Mutating a minibinder against a Burkholderiales PEP-CTERM protein

The target is a PEP-CTERM sorting domain-containing protein from Burkholderiales.

Target sequence: MHSKRLAATLATLGALCAQPALADTTWTWSYTGAGITAGGSFVTSDVADAQGFHEITSITGTRNGDAITGLYPTGSAIPGNEPYALDNLVRVGPQGQVTVHGFGYATASGGHANPYYADFLSPPVYTEVFTTASSFDEVPISFSATIVPEPASIALALCGLAAVGVRASSRRVPT

Starting minibinder: DIEELKTGFREFIASPGDEAVSKNLKRAIREEKADFDEDDRPSLERLERMFKRIVAQNGTPDAQEALELLEELLQ

Predicted starting complex, target first:
Amino acid sequence: MHSKRLAATLATLGALCAQPALADTTWTWSYTGAGITAGGSFVTSDVADAQGFHEITSITGTRNGDAITGLYPTGSAIPGNEPYALDNLVRVGPQGQVTVHGFGYATASGGHANPYYADFLSPPVYTEVFTTASSFDEVPISFSATIVPEPASIALALCGLAAVGVRASSRRVPT
Amino acid sequence: DIEELKTGFREFIASPGDEAVSKNLKRAIREEKADFDEDDRPSLERLERMFKRIVAQNGTPDAQEALELLEELLQ
């Protein structure tokens, strides 16, 4: 047995075994504004603070067709928006689903976005700051984020238990 | 009143170069100072943060004076 085949098999089985471990929540998010369409998914911790906010740990999606390359670090400002540091927090509505600090992400074309909730305005409004090396834009947006239920994972686990038993089904599936 | 100030600031964001909007914002800040409620401080600190950013980009004399009034209020 070549070590390459053994290593690949063990890595695959390790990844499959690690997938059922859950501690994270997946959300869909989107927003629109004048000349802005953005959306995708993010993952948060399961732990909410006293105000219901969860920490965003990763983000995927697009902004105006431009790929999102990653979450911008908590405690930093996006380039061009200093000193306004991000907190990368989200909660279920209907109140402001992000804070006045908001979350941030980079795009493949070299832009950075900071959506936030301007609760210091009346009426309150979601707002996006978007920066590039040569530009700064701040635009009102309509933002929404919703938790993605995991009924498929629950249904799959129940089907596996009912059919054969988890261990036997798992060994048959990953041929 | 804090709500009038929040409304005036929203108008400022829409028209940051408008002299009348900035003058009205100065008036609203002075009225808030005269009847300041400590429960409003967190909202006013958030307004100050956003206001500083916009004034740095637009730089009109009336907007700068409004920012100085808000900074004095929050001292």
């Amino acid at each position: 047995m070549h070590s390459k085949r053994l290593a690949a098999t063990l890595a695959t089985l390790g990844a499959l075994c690690a997938q059922p471990a859950l501690a994270d929540t997946t959300w869909t998010w989107s927003y629109t504004g004048a000349g802005i369409t953005a959306g995708g998914s993010f993952v948060t911790s399961d732990v909410a603070d006293a105000q219901g906010f969860h920490e965003i740990t990763s983000i995927t999606g697009t902004r105006n067709g431009d790929a999102i390359t990653g979450l911008y670090p908590t405690g930093s400002a996006i380039p061009g928006n200093e000193p306004y540091a991000l907190d990368n927090l989200v909660r279920v509505g209907p109140q402001g689903q992000v804070t006045v600090h908001g979350f941030g992400y980079a795009t493949a074309s070299g832009g950075h976005a900071n959506p936030y909730y301007a609760d210091f305005l009346s009426p309150p409004v979601y707002t996006e700051v978007f920066t590039t090396a040569s530009s700064f834009d701040e635009v009102p947006i309509s933002f929404s984020a919703t938790i993605v239920p995991e009924p498929a994972s629950i249904a799959l686990a129940l089907c596996g238990l009912a059919a054969v038993g988890v261990r036997a089904s798992s060994r048959r599936v990953p041929t | 009143d804090i709500e009038e100030l929040k409304t005036g600031f929203r108008e400022f964001i829409a028209s940051p170069g408008d002299e009348a909007v900035s003058k009205n914002l100065k008036r609203a800040i002075r009225e808030e100072k005269a009847d300041f409620d400590e429960d409003d401080r967190p909202s006013l600190e958030r307004l100050e943060r956003m206001f500083k950013r916009i004034v740095a980009q637009n730089g009109t004399p009336d907007a700068q004076e409004a920012l100085e009034l808000l900074e004095e209020l929050l001292q």

Every structure and outcome described here was computed by a predictive model, and none was measured in an experiment.

Trial 1. Gln57His made no appreciable difference to predicted binding. Gln57, in the binder's third helix, had no lasting contact with the target, so there was no obvious interaction to lose. The model could not place the variant reliably, which left any role for the histidine ring unknown. The starting sequence remained the working design.

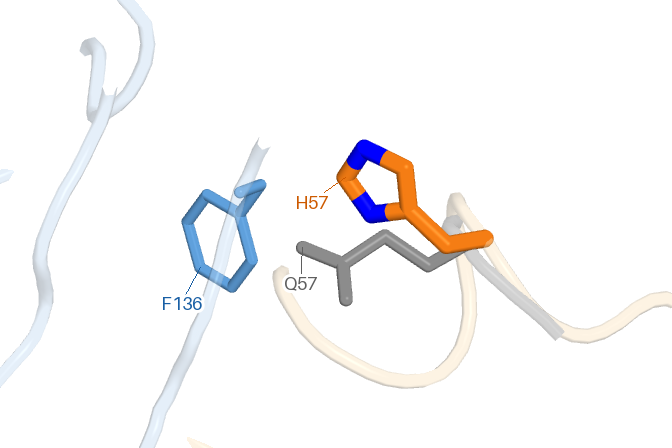
Gln57His near target Phe136, with the variant laid onto the earlier design's pose; in the close-ups, the old side chain is gray, the new one orange and target residues blue. Only one of the repeated predictions is pictured each time, with dashes for its possible hydrogen bonds; the description keeps to bonds found in a majority of the models.

Trial 2. Phe9Gln/Arg10Tyr was predicted to weaken binding. Both positions lie in the binder's first helix. Phe9 had rested against target Phe120 and Leu121, while Arg10 had lain along target Leu121, Pro123 and Val125 and hydrogen-bonded to the Pro123 backbone. The variant had no trustworthy pose. Polar glutamine is plausibly a poor substitute for an aromatic ring on such a greasy patch, but the mutations came together and neither could be blamed alone. Both were dropped.

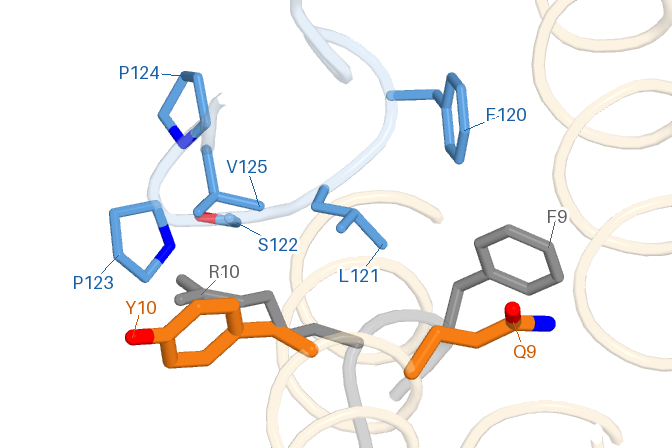
Phe9Gln/Arg10Tyr beside target Phe120, Leu121, Ser122, Pro123, Pro124 and Val125.

Trial 3. Glu32Val/Asp40Tyr outperformed the working design in silico by a wide margin. Neither position 32, in the second helix, nor position 40, in the third, touched the target consistently before or after. The interface changed elsewhere: binder Arg46 gained hydrogen bonds to the backbone of target Val100 and His101, and the backbone of binder Glu45 gained one to target Tyr84. In the first helix, Glu3 lost its hydrogen bond to target Ser122, and Ile13 came away from target Leu121. Removing these acidic side chains may have eased repulsion from a target with acidic residues at the site, or helped the third helix settle, though the contacts did not establish a cause. The pair was carried into the working design.

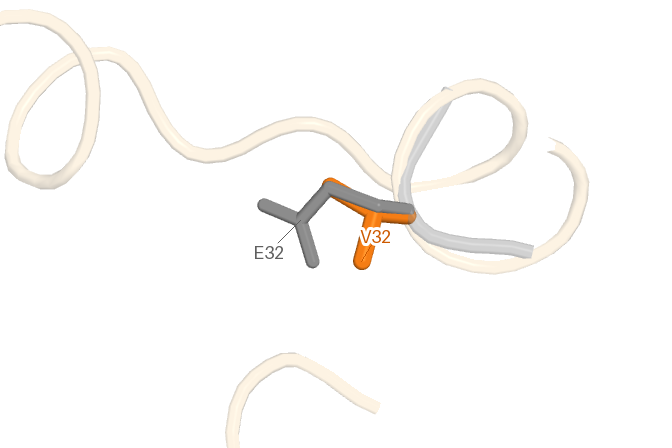
Glu32Val, with the old binder laid onto the new pose and no target residue near enough to appear.

Trial 4. Thr7Ile left predicted binding essentially unchanged. Threonine at this first-helix position only grazed target Ser122, and isoleucine did the same. A more hydrophobic side chain usually needs a nonpolar surface to bury itself against, and a glancing touch on a serine probably offered too little. Thr7 was retained.

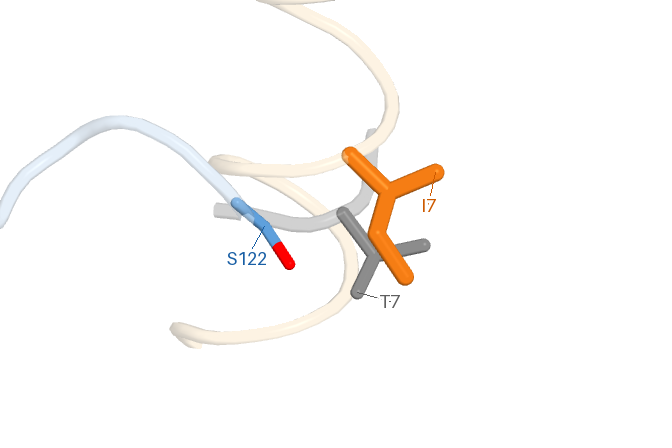
Thr7Ile next to target Ser122.

Trial 5. Arg49Leu/Met50Val was expected to help binding. In the working design, third-helix Arg49 had hydrogen-bonded to target Asn81, leaned on Tyr84 and Phe136, and formed a salt bridge with Glu138. Leucine merely brushed target Asn81, Glu82 and Tyr84. Binder Met50 had reached target Phe120 and Glu138, whereas the shorter valine kept only Phe120, a natural partner for a nonpolar side chain.

Nearby, binder Arg53 took up a hydrogen bond to target Asn81, and the hydrogen bond to target Tyr84 moved from the backbone of binder Glu45 to that of Pro42. Binder Glu3 also regained its bond to target Ser122. Smaller side chains may have let the helix sit more comfortably, although the separate contributions were unknown. Both mutations joined the working design, showing that a salt bridge can be given up in a change that the model favors overall.

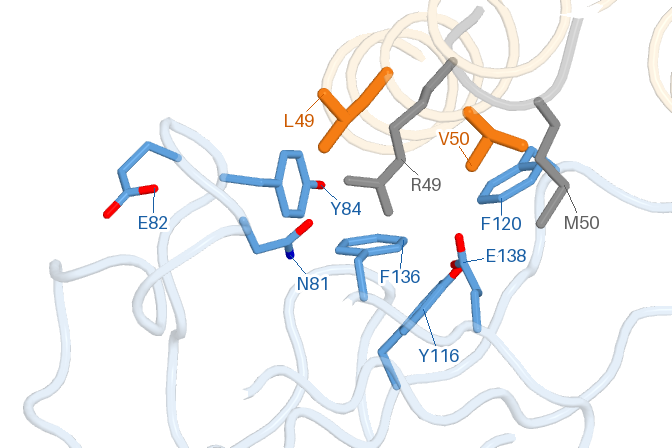
Arg49Leu/Met50Val with target Asn81, Glu82, Tyr84, Tyr116, Phe120, Phe136 and Glu138.

Trial 6. Lys6Met/Arg46Leu made the binder far less likely to bind, by the model. Lys6, in the first helix, had hydrogen-bonded to the backbone of target Asp119 while lying against Phe120, Leu121 and Ser122. Arg46, in the third, had nestled among target Tyr84, Val100, Tyr116 and Phe120, with hydrogen bonds to Asn114 and the backbone of Val100 and His101. No dependable pose emerged for the variant. Lysine and arginine each combine a hydrocarbon stem with a tip that donates hydrogen bonds, and the replacements offered only the nonpolar part. That may explain the loss, though its division between the positions was unresolved. The working design kept both original residues.

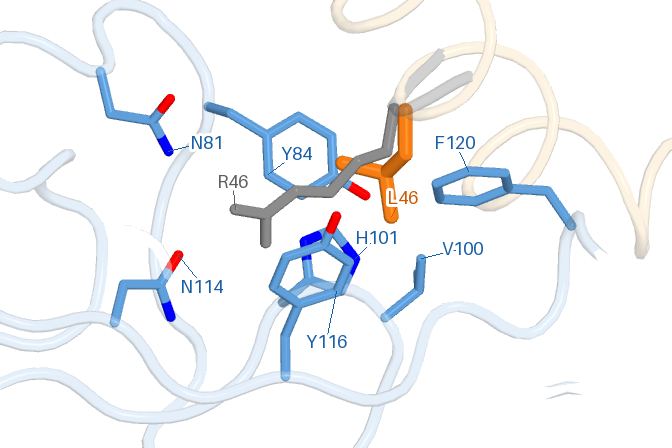
Arg46Leu among target Asn81, Tyr84, Val100, His101, Asn114, Tyr116 and Phe120, with the variant laid onto the earlier design's pose.

Trial 7. Ser43Leu was predicted to weaken binding severely. Ser43, in the binder's third helix, had formed a hydrogen bond with target Asp119, and with leucine there the model could not settle on how the proteins met. A small hydroxyl suits a close approach to aspartate. Leucine has no such group and takes much more room, so lost hydrogen bonding, crowding or both could have been responsible. Ser43 stayed.

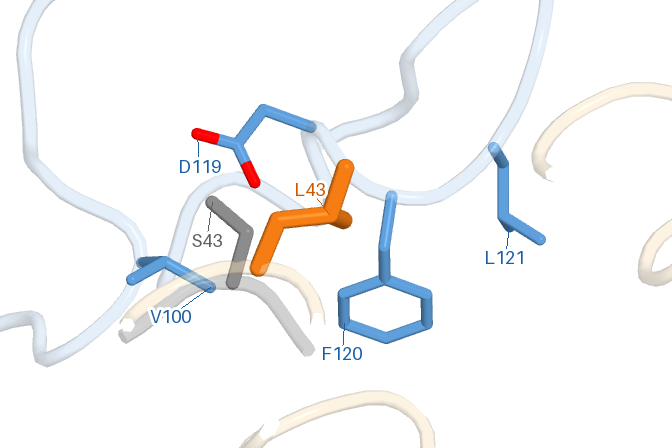
Ser43Leu near target Val100, Asp119, Phe120 and Leu121, with the variant laid onto the earlier design's pose.

Trial 8. With Arg10Thr, the binder was more likely to bind, by the model. Arg10 had by then been resting on target Pro123 and hydrogen-bonding to its backbone. Threonine bonded to the backbone of the neighboring Ser122 instead. Binder Leu49 also settled against target Tyr84, while binder Glu3 lost its hydrogen bond to target Ser122 and binder Lys6 stopped leaning on that serine. A short polar side chain may fit this target loop better than a long, flexible one. That reading was compatible with the result for bulky tyrosine in trial 2, although Phe9 had changed there too. Thr10 entered the working design.

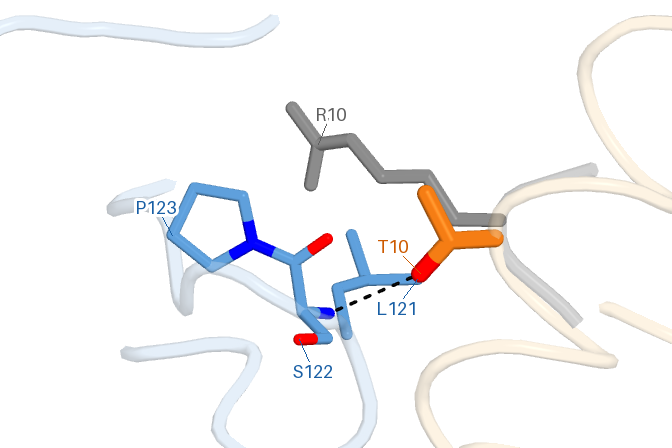
Arg10Thr alongside target Leu121, Ser122 and Pro123.

Trial 9. Phe51Leu performed on a par with the working design in silico. This third-helix position made no sustained contact with the target as either residue. Exchanging one hydrophobic side chain for another away from the interface was apparently tolerated, but it brought no advantage, and Phe51 was kept.

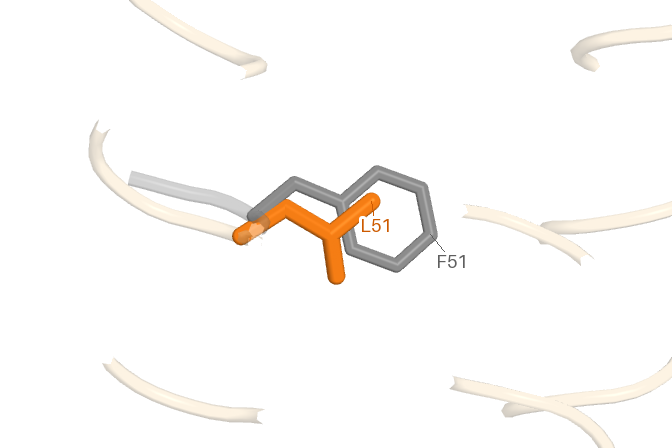
Phe51Leu, with no target residue close enough to be shown.

Trial 10. Thr7Ile, now in the design carrying Thr10, was expected neither to help nor to hurt. Both side chains again just skimmed target Ser122. A salt bridge appeared between binder Arg53 and target Glu138, well away from the mutation, without any clear predicted benefit. The working design did not change.

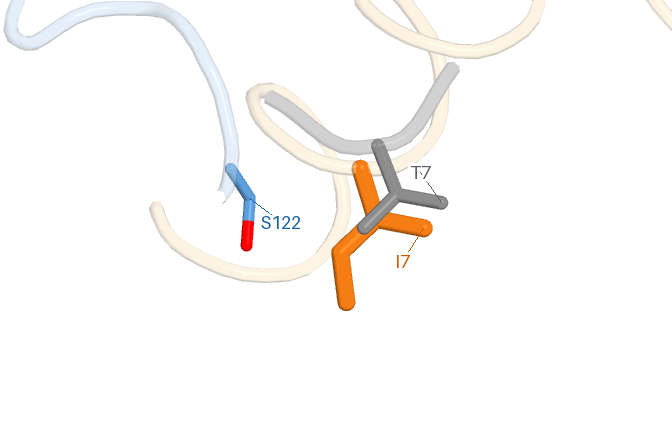
Thr7Ile beside target Ser122.

Trial 11. Tyr40Ile underperformed the working design in silico by a large margin. Tyr40 had made no persistent contact with the target, yet the isoleucine variant could not be positioned with any certainty. The contacts therefore did not explain the result. Tyrosine may support the shape of the third helix near its start, where a beta-branched residue could fit less well. The trial suggested that hydrophobicity alone was not enough here, but it did not show how much of the gain in trial 3 came from tyrosine. Tyr40 was preserved.

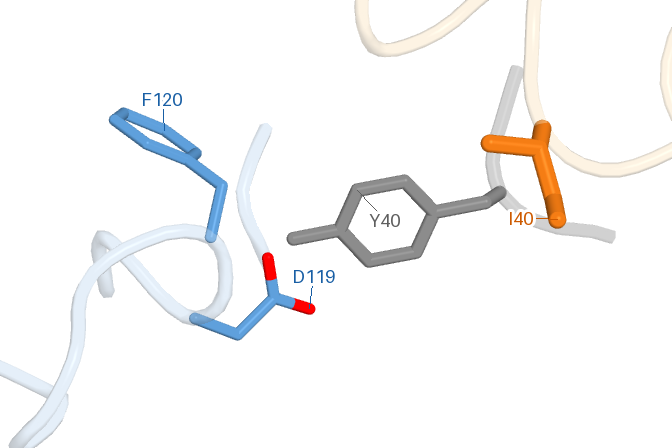
Tyr40Ile near target Asp119 and Phe120.

Trial 12. Pro42Val/Arg53Leu was expected to hurt binding greatly. Both positions belong to the third helix. The backbone of Pro42 had hydrogen-bonded to target Tyr84, whereas valine lay against target Val100 and His101 instead. Arg53 had hydrogen-bonded to target Asn81 and rested on Phe136, but leucine made only faint contact with Phe136. The new nonpolar contacts apparently did not make up for the lost polar ones, and removing a rigid proline may also have altered the helix. Neither mutation was isolated here, and neither was adopted.

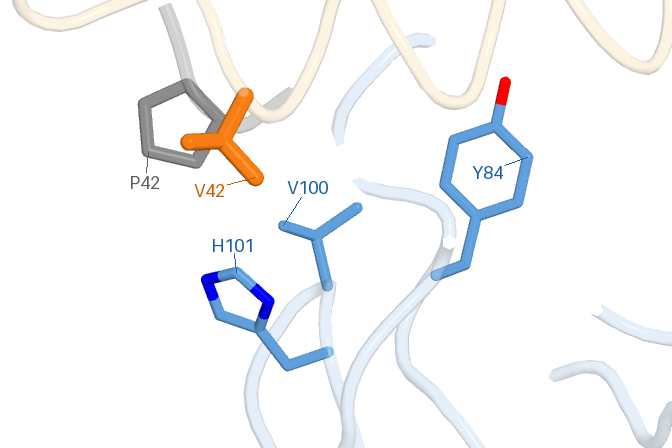
Pro42Val with target Tyr84, Val100 and His101.

Trial 13. For Asp39Arg, the model predicted much weaker binding. Neither residue at this position, early in the third helix, engaged the target steadily. However, binder Lys6 lost its hydrogen bond to the backbone of target Asp119 and its contacts with target Phe120 and Leu121. Aspartate often stabilizes the beginning of a helix, and reversing its charge might have disturbed the binder's shape or repelled Lys6, though the contacts did not reveal the link. Asp39 remained in place.

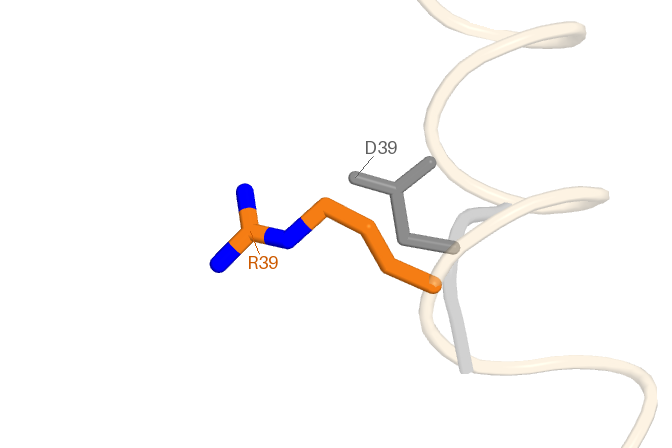
Asp39Arg, with no target residue within drawing range.

Trial 14. Gly59Pro had no notable effect on predicted binding. The position lies in a binder loop and stayed clear of stable target contact with either residue. Proline restricts the backbone much more than glycine does, but the loop seemed to accept it. The salt bridge from binder Arg53 to target Glu138 appeared again, and again came with no clear gain. The mutation was not carried forward.

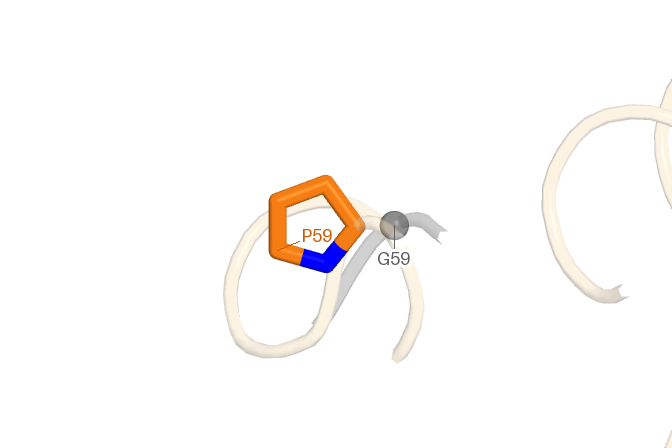
Gly59Pro, with no target residue near enough to draw.

Trial 15. Phe12Tyr/Ile29Val roughly matched the working design in silico. These positions, in the first and second helices respectively, had no regular contact with the target before or after. Adding a hydroxyl to one side chain and trimming a methyl from the other are conservative changes, which presumably left the binding face much as it was. Both were set aside.

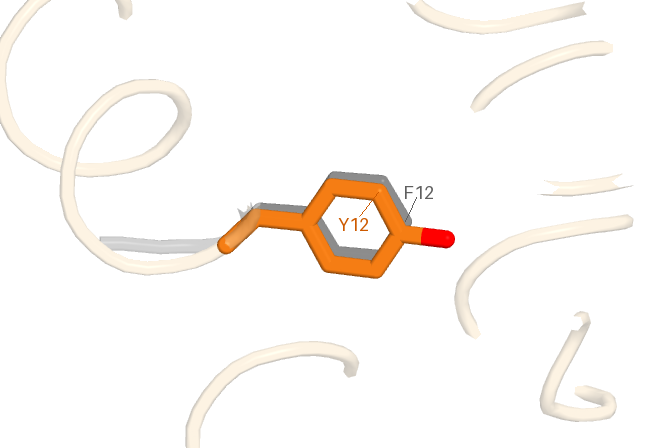
Phe12Tyr, with no target residue in the view.

Trial 16. Arg53Asn made binding less likely, by the model. Arginine had reached from the third helix to hydrogen-bond with target Asn81 and lie on Phe136, while asparagine maintained no contact with the target. The hydrogen bond to target Tyr84 also shifted from the backbone of binder Pro42 back to that of Glu45. Asparagine is polar but probably too short to do arginine's job. Leucine in trial 12 was also shorter and had likewise lost the bond to Asn81, suggesting that this position needs reach as well as a polar tip. Arg53 was retained.

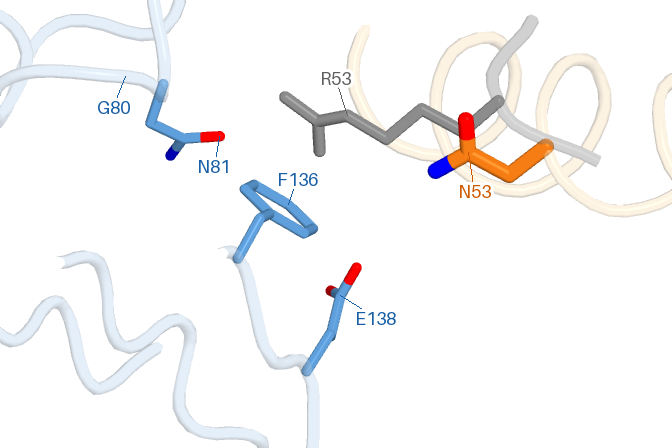
Arg53Asn facing target Gly80, Asn81, Phe136 and Glu138.

The best design overall was the one reached in trial 8, carrying Arg10Thr/Glu32Val/Asp40Tyr/Arg49Leu/Met50Val. It far outperformed the starting design in silico, and the model was confident of its interface.

Final minibinder: DIEELKTGFTEFIASPGDEAVSKNLKRAIREVKADFDEDYRPSLERLELVFKRIVAQNGTPDAQEALELLEELLQ

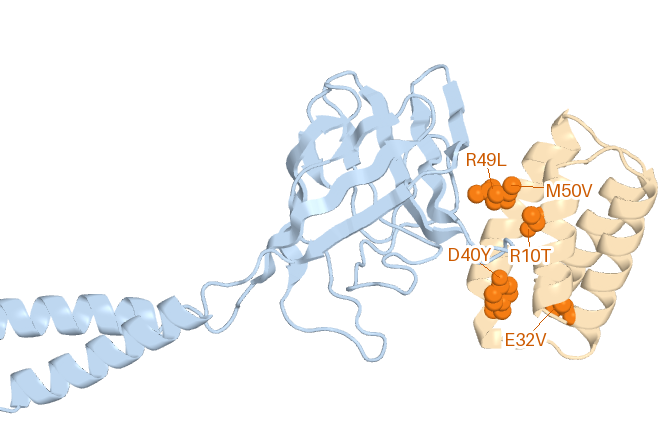
The whole final complex, with the target pale blue, the binder pale orange and side chains that differ from the start shown as orange spheres.

The predictions favor a binder whose first and third helices bring nonpolar side chains to the target's Phe120 and Leu121. Binder Phe9 covers both, Leu47 and Val50 meet Phe120, and Leu49 rests on target Tyr84. Long, basic side chains appear to suit the places that need packing and hydrogen bonding together: Lys6 along target Asp119 to Leu121, Arg46 among the target's aromatic rings and reaching Val100, His101 and Asn114, and Arg53 spanning target Asn81 and Phe136. Small hydroxyl-bearing residues are favored at binder position 43, against target Asp119, and position 10, against the backbone of target Ser122. The backbone of binder Pro42 adds a hydrogen bond to target Tyr84.

The predictions argue against swapping the hydrogen-bonding residues for purely hydrophobic ones, putting leucine's bulk at position 43 or shortening Arg53. They also favor keeping binder Asp39 and Tyr40, which mattered greatly despite lacking stable target contacts. A salt bridge to target Glu138 appeared dispensable, and the substitutions tried at binder positions 7, 12, 29, 51, 57 and 59 offered no clear predicted gain.